# Editing a nanobody against a DUF433 protein

The target is a DUF433 domain-containing protein from a Chloroflexota bacterium, and the binder is a 121-residue nanobody.

Target sequence: MESPTAHPHIYTSPEMHNGRPTIRGTGIQVQTIVGCVRVGYSIEEILEGYPLTRAQVYDALSYYYDHKEEVDKYIQANEEALWRAEHRVST

Starting nanobody: QVQLVETGGGLVQPGGSLRLSCAASGFPFLPPLSGWARQVPGKGLEWVSYIVGTSRITYQDSVKGRFTISRDNAKSTVYLQMNSLKPEDTAVYYCATLDFGGGDDDPSLSWGQGTQVTVSS

Computed backbone of the complex, before any changes:
Amino acid sequence: MESPTAHPHIYTSPEMHNGRPTIRGTGIQVQTIVGCVRVGYSIEEILEGYPLTRAQVYDALSYYYDHKEEVDKYIQANEEALWRAEHRVST
Amino acid sequence: QVQLVETGGGLVQPGGSLRLSCAASGFPFLPPLSGWARQVPGKGLEWVSYIVGTSRITYQDSVKGRFTISRDNAKSTVYLQMNSLKPEDTAVYYCATLDFGGGDDDPSLSWGQGTQVTVSS
């Protein structure tokens, strides 16, 4: 079940990523795009690496800034995981 | 779910070169961290080199100047060029990536199956 948002490319559904905001038709989450930008990927690099339109990418970023509290907890978990990976290699 | 496949390992004489490749598949791919770790016989797993984003590169001191990590985002591939190989570089080399938002709540490293590099006369 999909809930529309004010961002036409972004939706939420309990059946998709536990309700995490996701780009419609792709399975790619808003937090994934935000994470790429935060580690220094350019928009052009994101478009090269993912099958997304520029509109989808910018809509994901816009959604993030409209919903920072919701998304920031995933961003913090991502950045903690990055720190752990750099400081402890394990399998 | 990301799958990582390493290629390019083998047997080489001291002073030789090898180029390792790691192809990622199963999801469109732009990892926050990608890199190479190795397990030297009798020792634990250690980072050899990794990239954060596109440009923050870290090398183990013992390989600086001899190894070069790179990636091709369009091919979802990470490379390790290993020059001036020494017997102490003998190890199983594993590709690793960190993926944000890969389905589970807790991001973690994904690992390939490993490729053997043996440097011996």

Residues are numbered sequentially along each chain, not by an antibody scheme. All structures and outcomes here come from computation, and none was measured.

The starting nanobody spans two helical regions of the target. On one, Leu30 of CDR1 lies among the target's Cys36, Tyr41, Ile46, Gly49 and Tyr50, and Phe100 of CDR3 rests nearby on the target's Gly35 and Val39. On the other, the binder's Leu33, Val52, Leu98 and Leu109 cover the target's Ala81, Leu82 and Ala85, while Tyr50 and Arg56 of CDR2 make polar contacts with the target's Glu86. Framework residues Leu45, Trp47 and Trp111 meet the target's tail around Val89.

Each mutant is compared with the parent, the best design up to that point.

## 1. Leu109Lys

Leu109Lys is expected to be a much weaker binder. In the parent, this CDR3 leucine covers the target's Ala85, and with lysine the complex cannot be placed reliably. A methyl group offers a charge no partner, so this spot probably needs a nonpolar side chain.

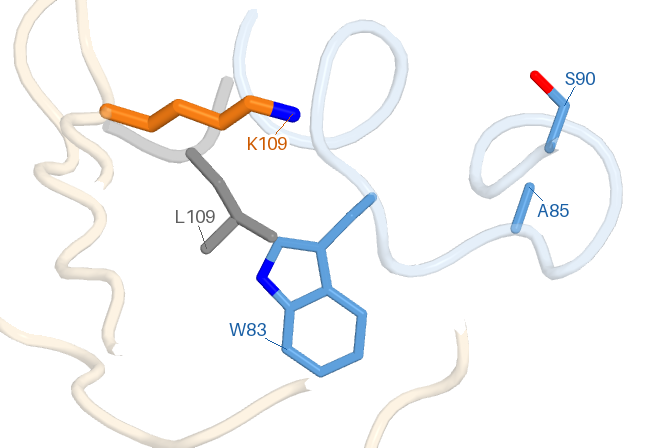
Leu109Lys beside the target's Trp83, Ala85 and Ser90, with the old side chain gray, the new one orange and target residues blue. Here and below, any dashes link polar atoms that lie close in one sampled model; the text follows the consensus of the predictions, so the two can differ.

## 2. Phe29Gly

The prediction for Phe29Gly is weaker binding. The CDR1 ring only grazes the target's Gly49 and Tyr50. Glycine gains a backbone hydrogen bond with that Gly49 and the binder's Leu30 adds contacts, but its Pro28 leaves the target's Tyr50. The ring may help shape the loop, which glycine would loosen.

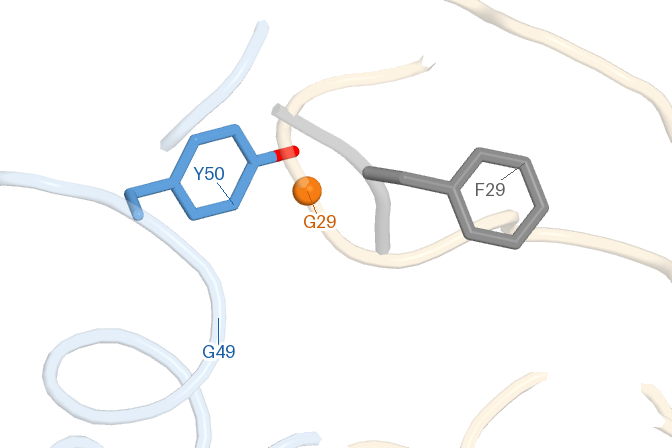
Phe29Gly with the target's Gly49 and Tyr50.

## 3. Pro32Leu

Pro32Leu is expected to be a stronger binder and becomes the parent. Proline at this CDR1 position touches the target's Val39, whereas leucine reaches its Asn78 and Leu82. The binder's Thr54 also gains a backbone hydrogen bond with the target's Val39, and Phe100 reaches the target's Cys36. The longer nonpolar side chain plausibly fills the space against the helix better.

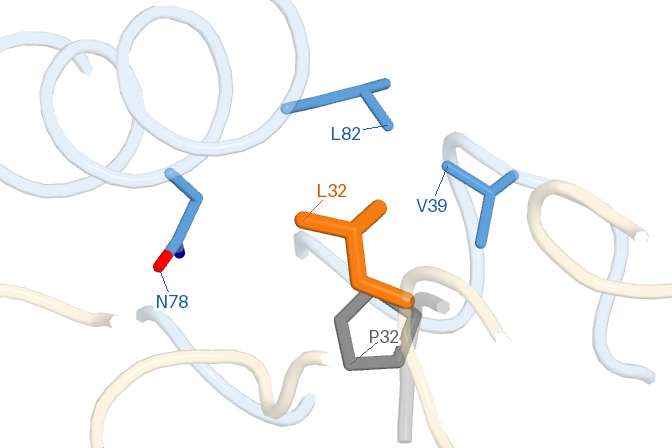
Pro32Leu among the target's Val39, Asn78 and Leu82.

## 4. Asp104Ser

With Asp104Ser, expected binding is about the same, and the parent stays. The CDR3 aspartate hydrogen-bonds to the target's Asn18, while serine merely brushes its Arg20. That arginine loses a bond to the binder's Gly103 backbone but gains a salt bridge with the binder's Asp105, which may compensate.

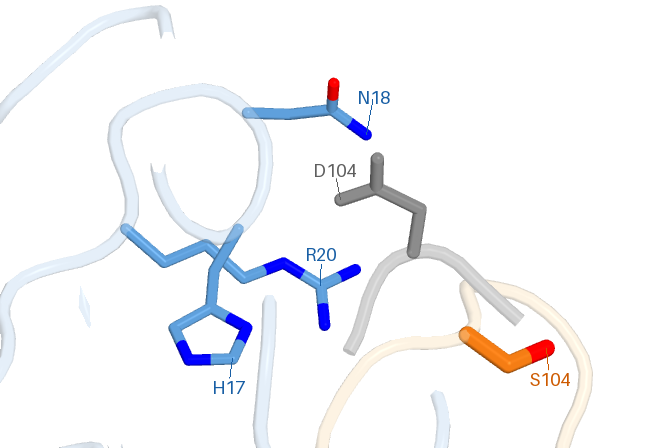
Asp104Ser near the target's His17, Asn18 and Arg20.

## 5. Pro31Leu

Pro31Leu makes no real difference to predicted binding. Either residue at this CDR1 position hydrogen-bonds to the target's Tyr41 through the backbone, so the side chain appears to matter little.

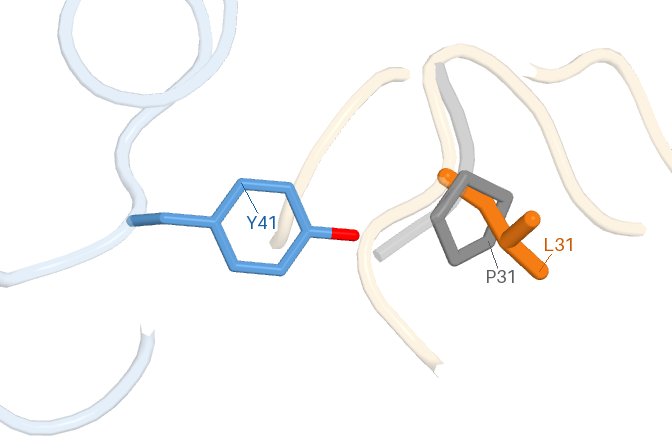
Pro31Leu beside the target's Tyr41.

## 6. Leu32Ile

Leu32Ile is expected to bind about as well as the parent. Isoleucine keeps the contacts with the target's Asn78 and Leu82, although the binder's Thr54 loses its backbone bond to the target's Val39. Nonpolar bulk seems to count for more here than the position of the branch.

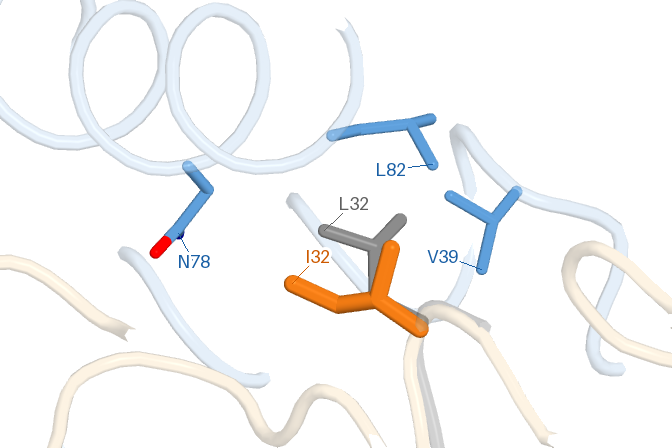
Leu32Ile with the target's Val39, Asn78 and Leu82.

## 7. Thr54Asn

Expected binding holds level with Thr54Asn. This CDR2 residue keeps its backbone bond to the target's Val39 and its contact with Tyr41, and trades packing on the target's Gly40 for a hydrogen bond to Glu45. A new polar bond may yield little when both partners could otherwise bond to water.

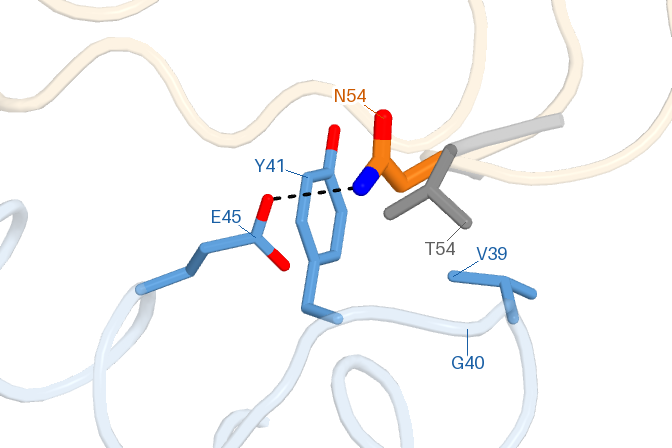
Thr54Asn beside the target's Val39, Gly40, Tyr41 and Glu45.

## 8. Thr54Ile + Gly102Gln + Asp104Ser

Thr54Ile + Gly102Gln + Asp104Ser is predicted to match the parent. Isoleucine reproduces threonine's contacts with the target's Val39, Gly40 and Tyr41, so the hydroxyl looks dispensable. The CDR3 glutamine only skims the surface around the target's Gln29. As with Ser104 alone, the binder's Asp105 pairs with the target's Arg20.

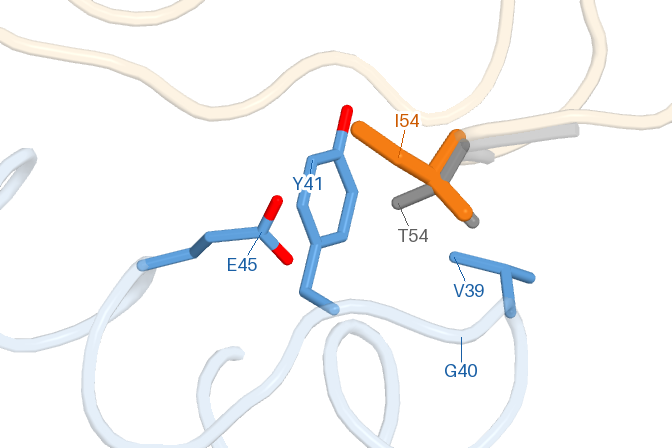
Thr54Ile beside the target's Val39, Gly40, Tyr41 and Glu45.

## 9. Pro28Val + Leu33Phe + Asp99Asn

Pro28Val + Leu33Phe + Asp99Asn leaves expected binding essentially unchanged. In CDR1, valine gives up proline's contact with the target's Tyr50, while phenylalanine extends from the target's Leu82 to Ala85. Binder residue 99 stays at the fringe of the target's Asn78. Gains and losses may cancel, or each may be small.

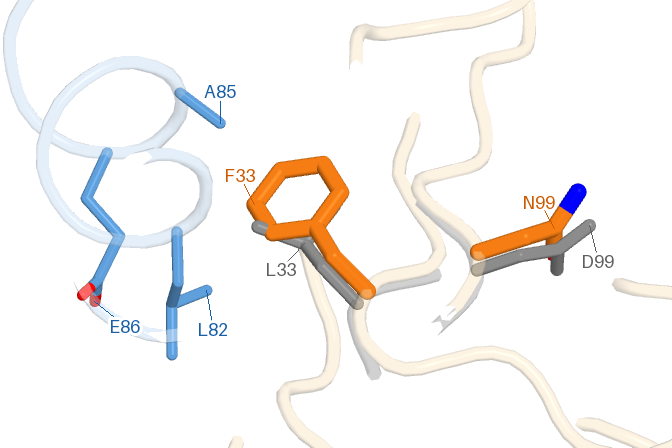
Leu33Phe and Asp99Asn, with the target's Leu82, Ala85 and Glu86.

## 10. Gly102Ala

Gly102Ala is expected to be neither a stronger nor a weaker binder. Like glycine, alanine at this CDR3 position hardly meets the target's Gln29, so the added methyl has little to pack against.

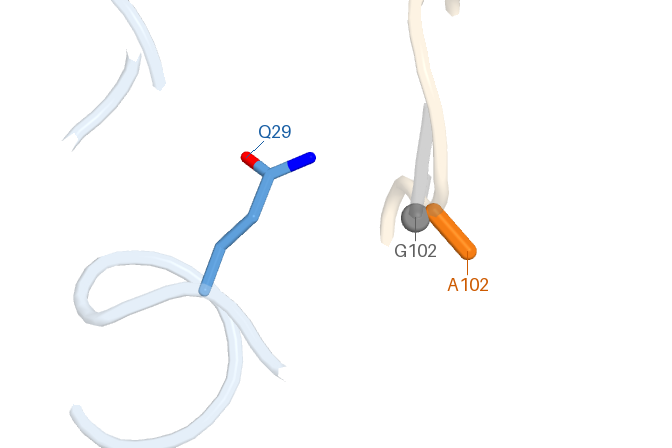
Gly102Ala near the target's Gln29.

## 11. Pro28Asp + Leu33Met + Pro107Gly

Stronger binding is expected from Pro28Asp + Leu33Met + Pro107Gly, which becomes the parent. Aspartate lets go of the target's Tyr50, methionine covers its Ala85 as well as Leu82, and glycine largely withdraws from its Ala81. The binder's Arg71 loses a hydrogen bond to the target's Tyr41, but the backbones of Gly101 and Gly102 now bond to the target's Arg20, and Gly102 to its Asn78 too.

Removing a rigid proline may let CDR3 settle differently, though no edit can be credited separately.

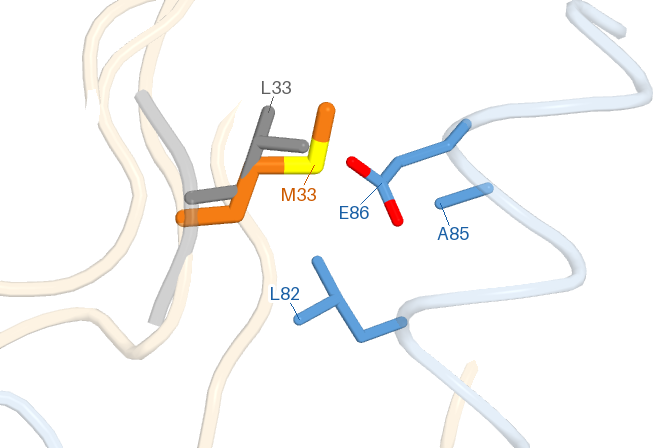
Leu33Met against the target's Leu82, Ala85 and Glu86.

## 12. Val52Trp + Gly101Lys + Asp104Trp

Val52Trp + Gly101Lys + Asp104Trp is expected to be a far weaker binder. In the parent, Val52 sits on the target's Leu82, Gly101 bonds to its Arg20 and Asn78, and Asp104 pairs with that arginine and bonds to the target's His17. The mutant has no dependable binding arrangement. Crowding and the lost salt bridge are plausible causes, but they cannot be separated.

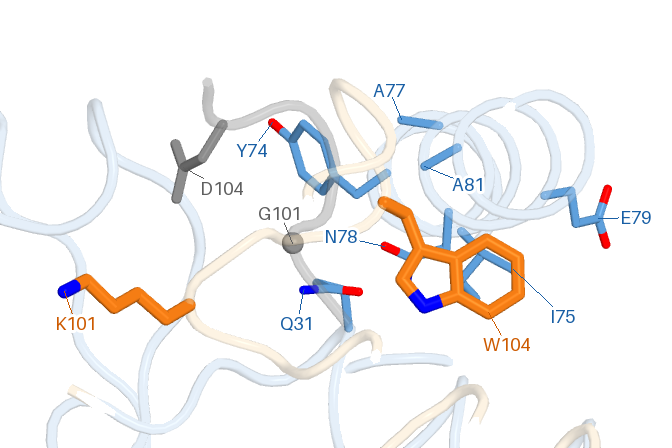
Asp104Trp and Gly101Lys laid onto the parent's pose, with target residues including Gln31, Tyr74, Asn78 and Ala81.

## 13. Phe29Gly + Phe100His + Gly102Arg

Predicted binding falls with Phe29Gly + Phe100His + Gly102Arg. Glycine again bonds to the target's Gly49, replacing the ring's contact with the target's Tyr50. Histidine keeps the target's Thr32, Gly35 and Cys36 but misses its Val39, Tyr41 and Asn78. Arginine loses Gly102's backbone bonds and brings a positive charge near the target's Arg20. Since Phe29Gly was unfavorable alone, the cost of the other edits is uncertain.

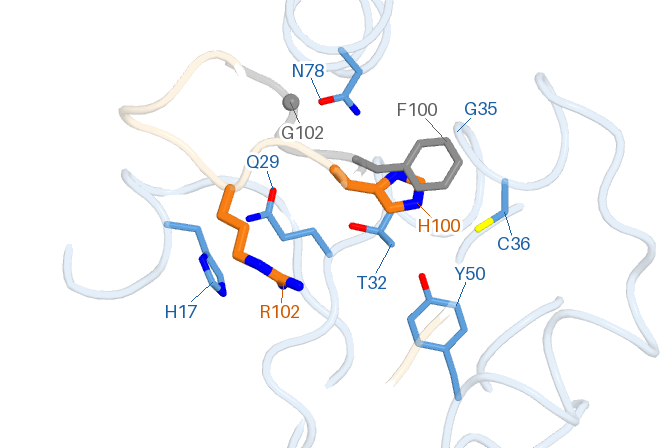
Phe100His and Gly102Arg, with target residues including Gln29, Thr32, Gly35, Cys36 and Asn78.

## 14. Asp28Glu + Leu30Arg + Gly53Ile

For Asp28Glu + Leu30Arg + Gly53Ile, the expectation is much weaker binding. No trustworthy pose emerges, so only the parent's contacts offer clues. Asp28 and Gly53 lie at the margins, whereas Leu30 fills the largely nonpolar pocket between the target's Cys36 and Tyr50. A charge there is a likely problem, though isoleucine could also crowd the CDR2 turn.

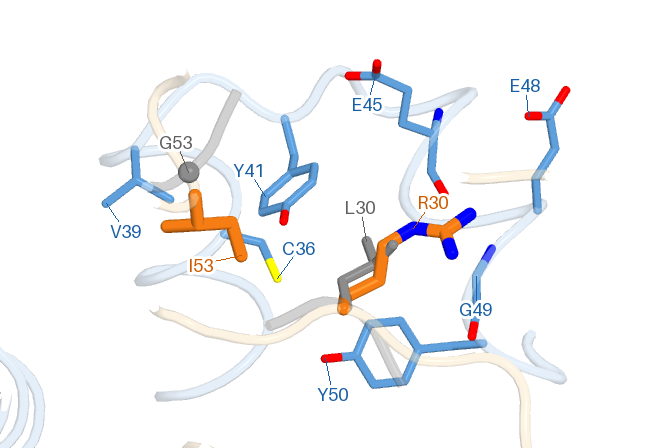
Leu30Arg and Gly53Ile laid onto the parent's pose, with target residues including Cys36, Val39, Tyr41 and Tyr50.

## 15. Leu30Arg + Pro31Leu + Val52Ile

Leu30Arg + Pro31Leu + Val52Ile is expected to be a much weaker binder. Arginine occupies leucine's pocket but misses the target's Ile46, and the binder's Gly101 loses its bond to the target's Arg20. Leu31 and Ile52 preserve their predecessors' contacts. Because Pro31Leu was neutral in an earlier parent, arginine is the leading suspect, although it is never tested alone.

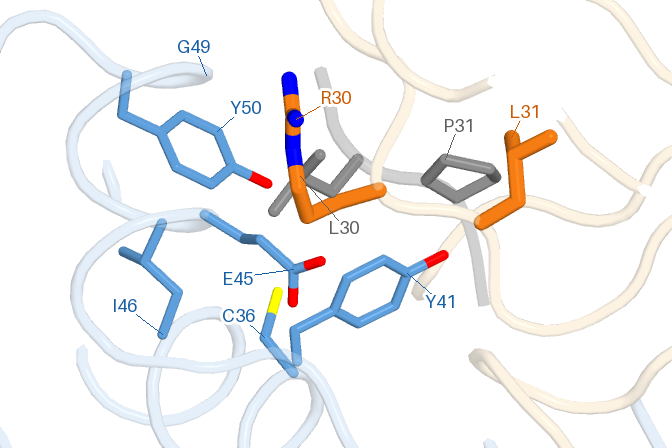
Leu30Arg and Pro31Leu, with target residues including Cys36, Tyr41, Ile46 and Tyr50.

## 16. Leu30Ile + Leu98Val + Gly101Ser

Leu30Ile + Leu98Val + Gly101Ser comes out as a weaker binder in the prediction. Isoleucine keeps all of leucine's pocket contacts. In CDR3, however, the shorter valine no longer covers the target's Ala81 and Leu82, serine loses glycine's bonds to the target's Arg20 and Asn78, and the binder's Asp104 loses its salt bridge. These losses point toward the CDR3 edits without distinguishing between them.

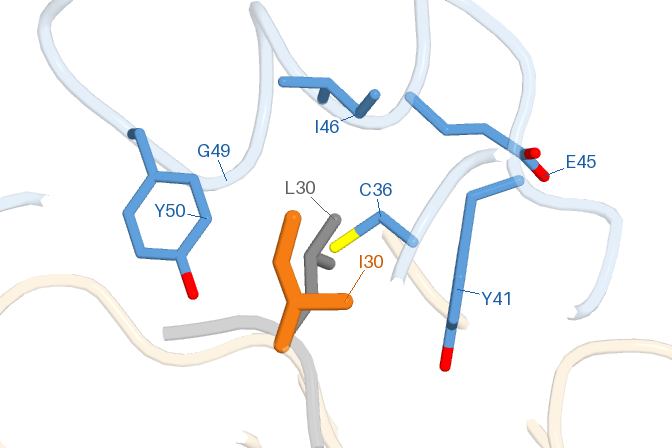
Leu30Ile among the target's Cys36, Tyr41, Glu45, Ile46, Gly49 and Tyr50.

## 17. Arg56Tyr

Arg56Tyr is expected to bind far more weakly. The CDR2 arginine forms a salt bridge with the target's Glu86, whereas uncharged tyrosine finds no lasting contact. Farther away, the binder's Leu32 leaves the target's Leu82, and CDR3 loses bonds to the target's His17 and Arg20. The charge pair may therefore help position the whole nanobody.

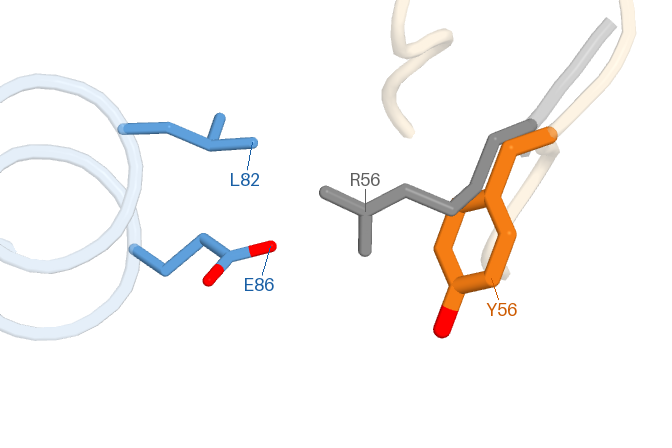
Arg56Tyr near the target's Leu82 and Glu86.

## 18. Gly107Ala

A weaker binder is expected from Gly107Ala. Neither residue does more than brush the helix around the target's Ala81, yet the binder's Leu98 loses its contact with that alanine, and Gly101 exchanges its bond to the target's Arg20 for one to Gln31. Together with the earlier replacement of proline, this suggests that glycine permits a favorable CDR3 shape.

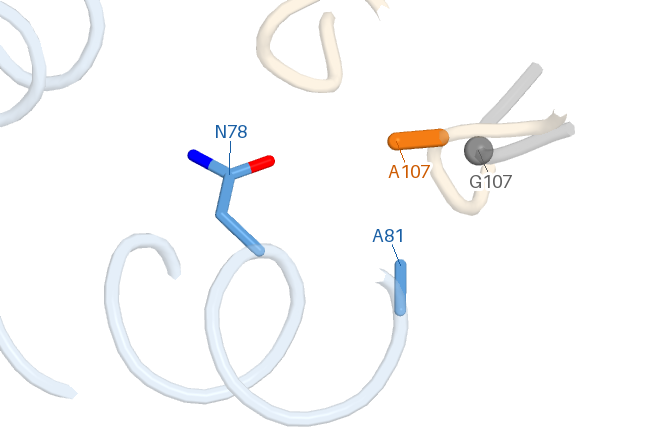
Gly107Ala beside the target's Asn78 and Ala81.

## 19. Asp28Asn + Leu30Ile + Thr54Gly

Asp28Asn + Leu30Ile + Thr54Gly is on a par with the parent in expected binding and is not kept. Asparagine picks up the target's Tyr50 and Pro51, and isoleucine holds the pocket except for the target's Cys36. Glycine sheds threonine's contacts with the target's Gly40 and Tyr41 but retains the backbone bond to its Val39, again suggesting that this side chain is optional.

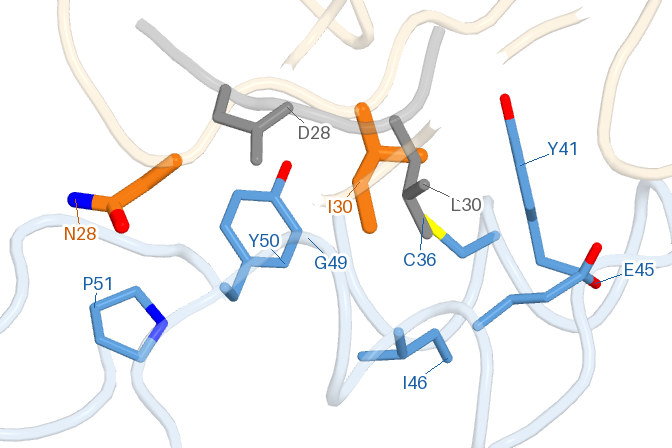
Leu30Ile and Asp28Asn, with target residues including Tyr41, Ile46, Tyr50 and Pro51.

## The best design and what the target wants

The best design is mutant 11, which carries Pro28Asp + Pro32Leu + Leu33Met + Pro107Gly. It is expected to be a much stronger binder than the starting nanobody, and its interface is modelled with confidence.

Final nanobody: QVQLVETGGGLVQPGGSLRLSCAASGFDFLPLMSGWARQVPGKGLEWVSYIVGTSRITYQDSVKGRFTISRDNAKSTVYLQMNSLKPEDTAVYYCATLDFGGGDDDGSLSWGQGTQVTVSS

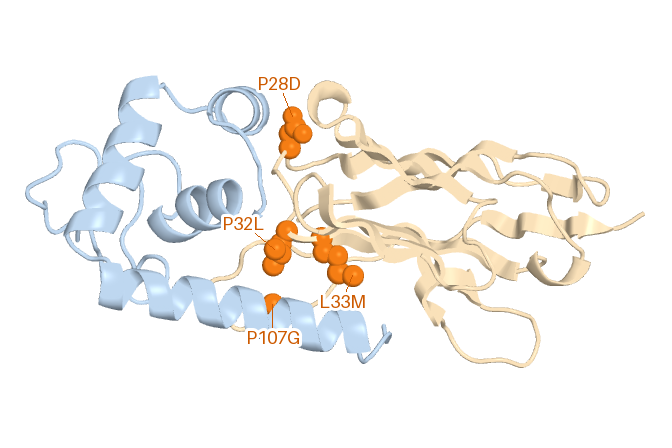
The final complex, with the target pale blue, the binder pale orange and side chains that differ from the start as orange spheres.

The predictions favor nonpolar cover for both helical regions. The pocket around the target's Tyr41 and Ile46 takes leucine, or apparently isoleucine, at binder position 30, with Phe29 kept beside it and Phe100 nearby. The face carrying the target's Asn78, Leu82 and Ala85 suits leucine or isoleucine at binder position 32 and leucine at 109. The binder's Met33, Val52 and Leu98 complete that patch, though they were varied only in combinations. Its framework Leu45, Trp47 and Trp111 hold the target's tail but were never edited.

Among polar contacts, the predictions most clearly favor a positive residue, Arg56, opposite the target's Glu86. They also favor glycine at binder position 107, with Gly101 and Gly102 offering their backbones to the target's Arg20 and Asn78. Binder positions 31 and 54 look tolerant, as 102 and 104 did before the CDR3 contacts rearranged.

The changes to avoid, on these predictions, are a positive charge at binder position 109 and probably at 30, loss of Arg56 or the Phe29 ring, even a methyl group at 107, and several bulky additions at once around CDR2 and CDR3.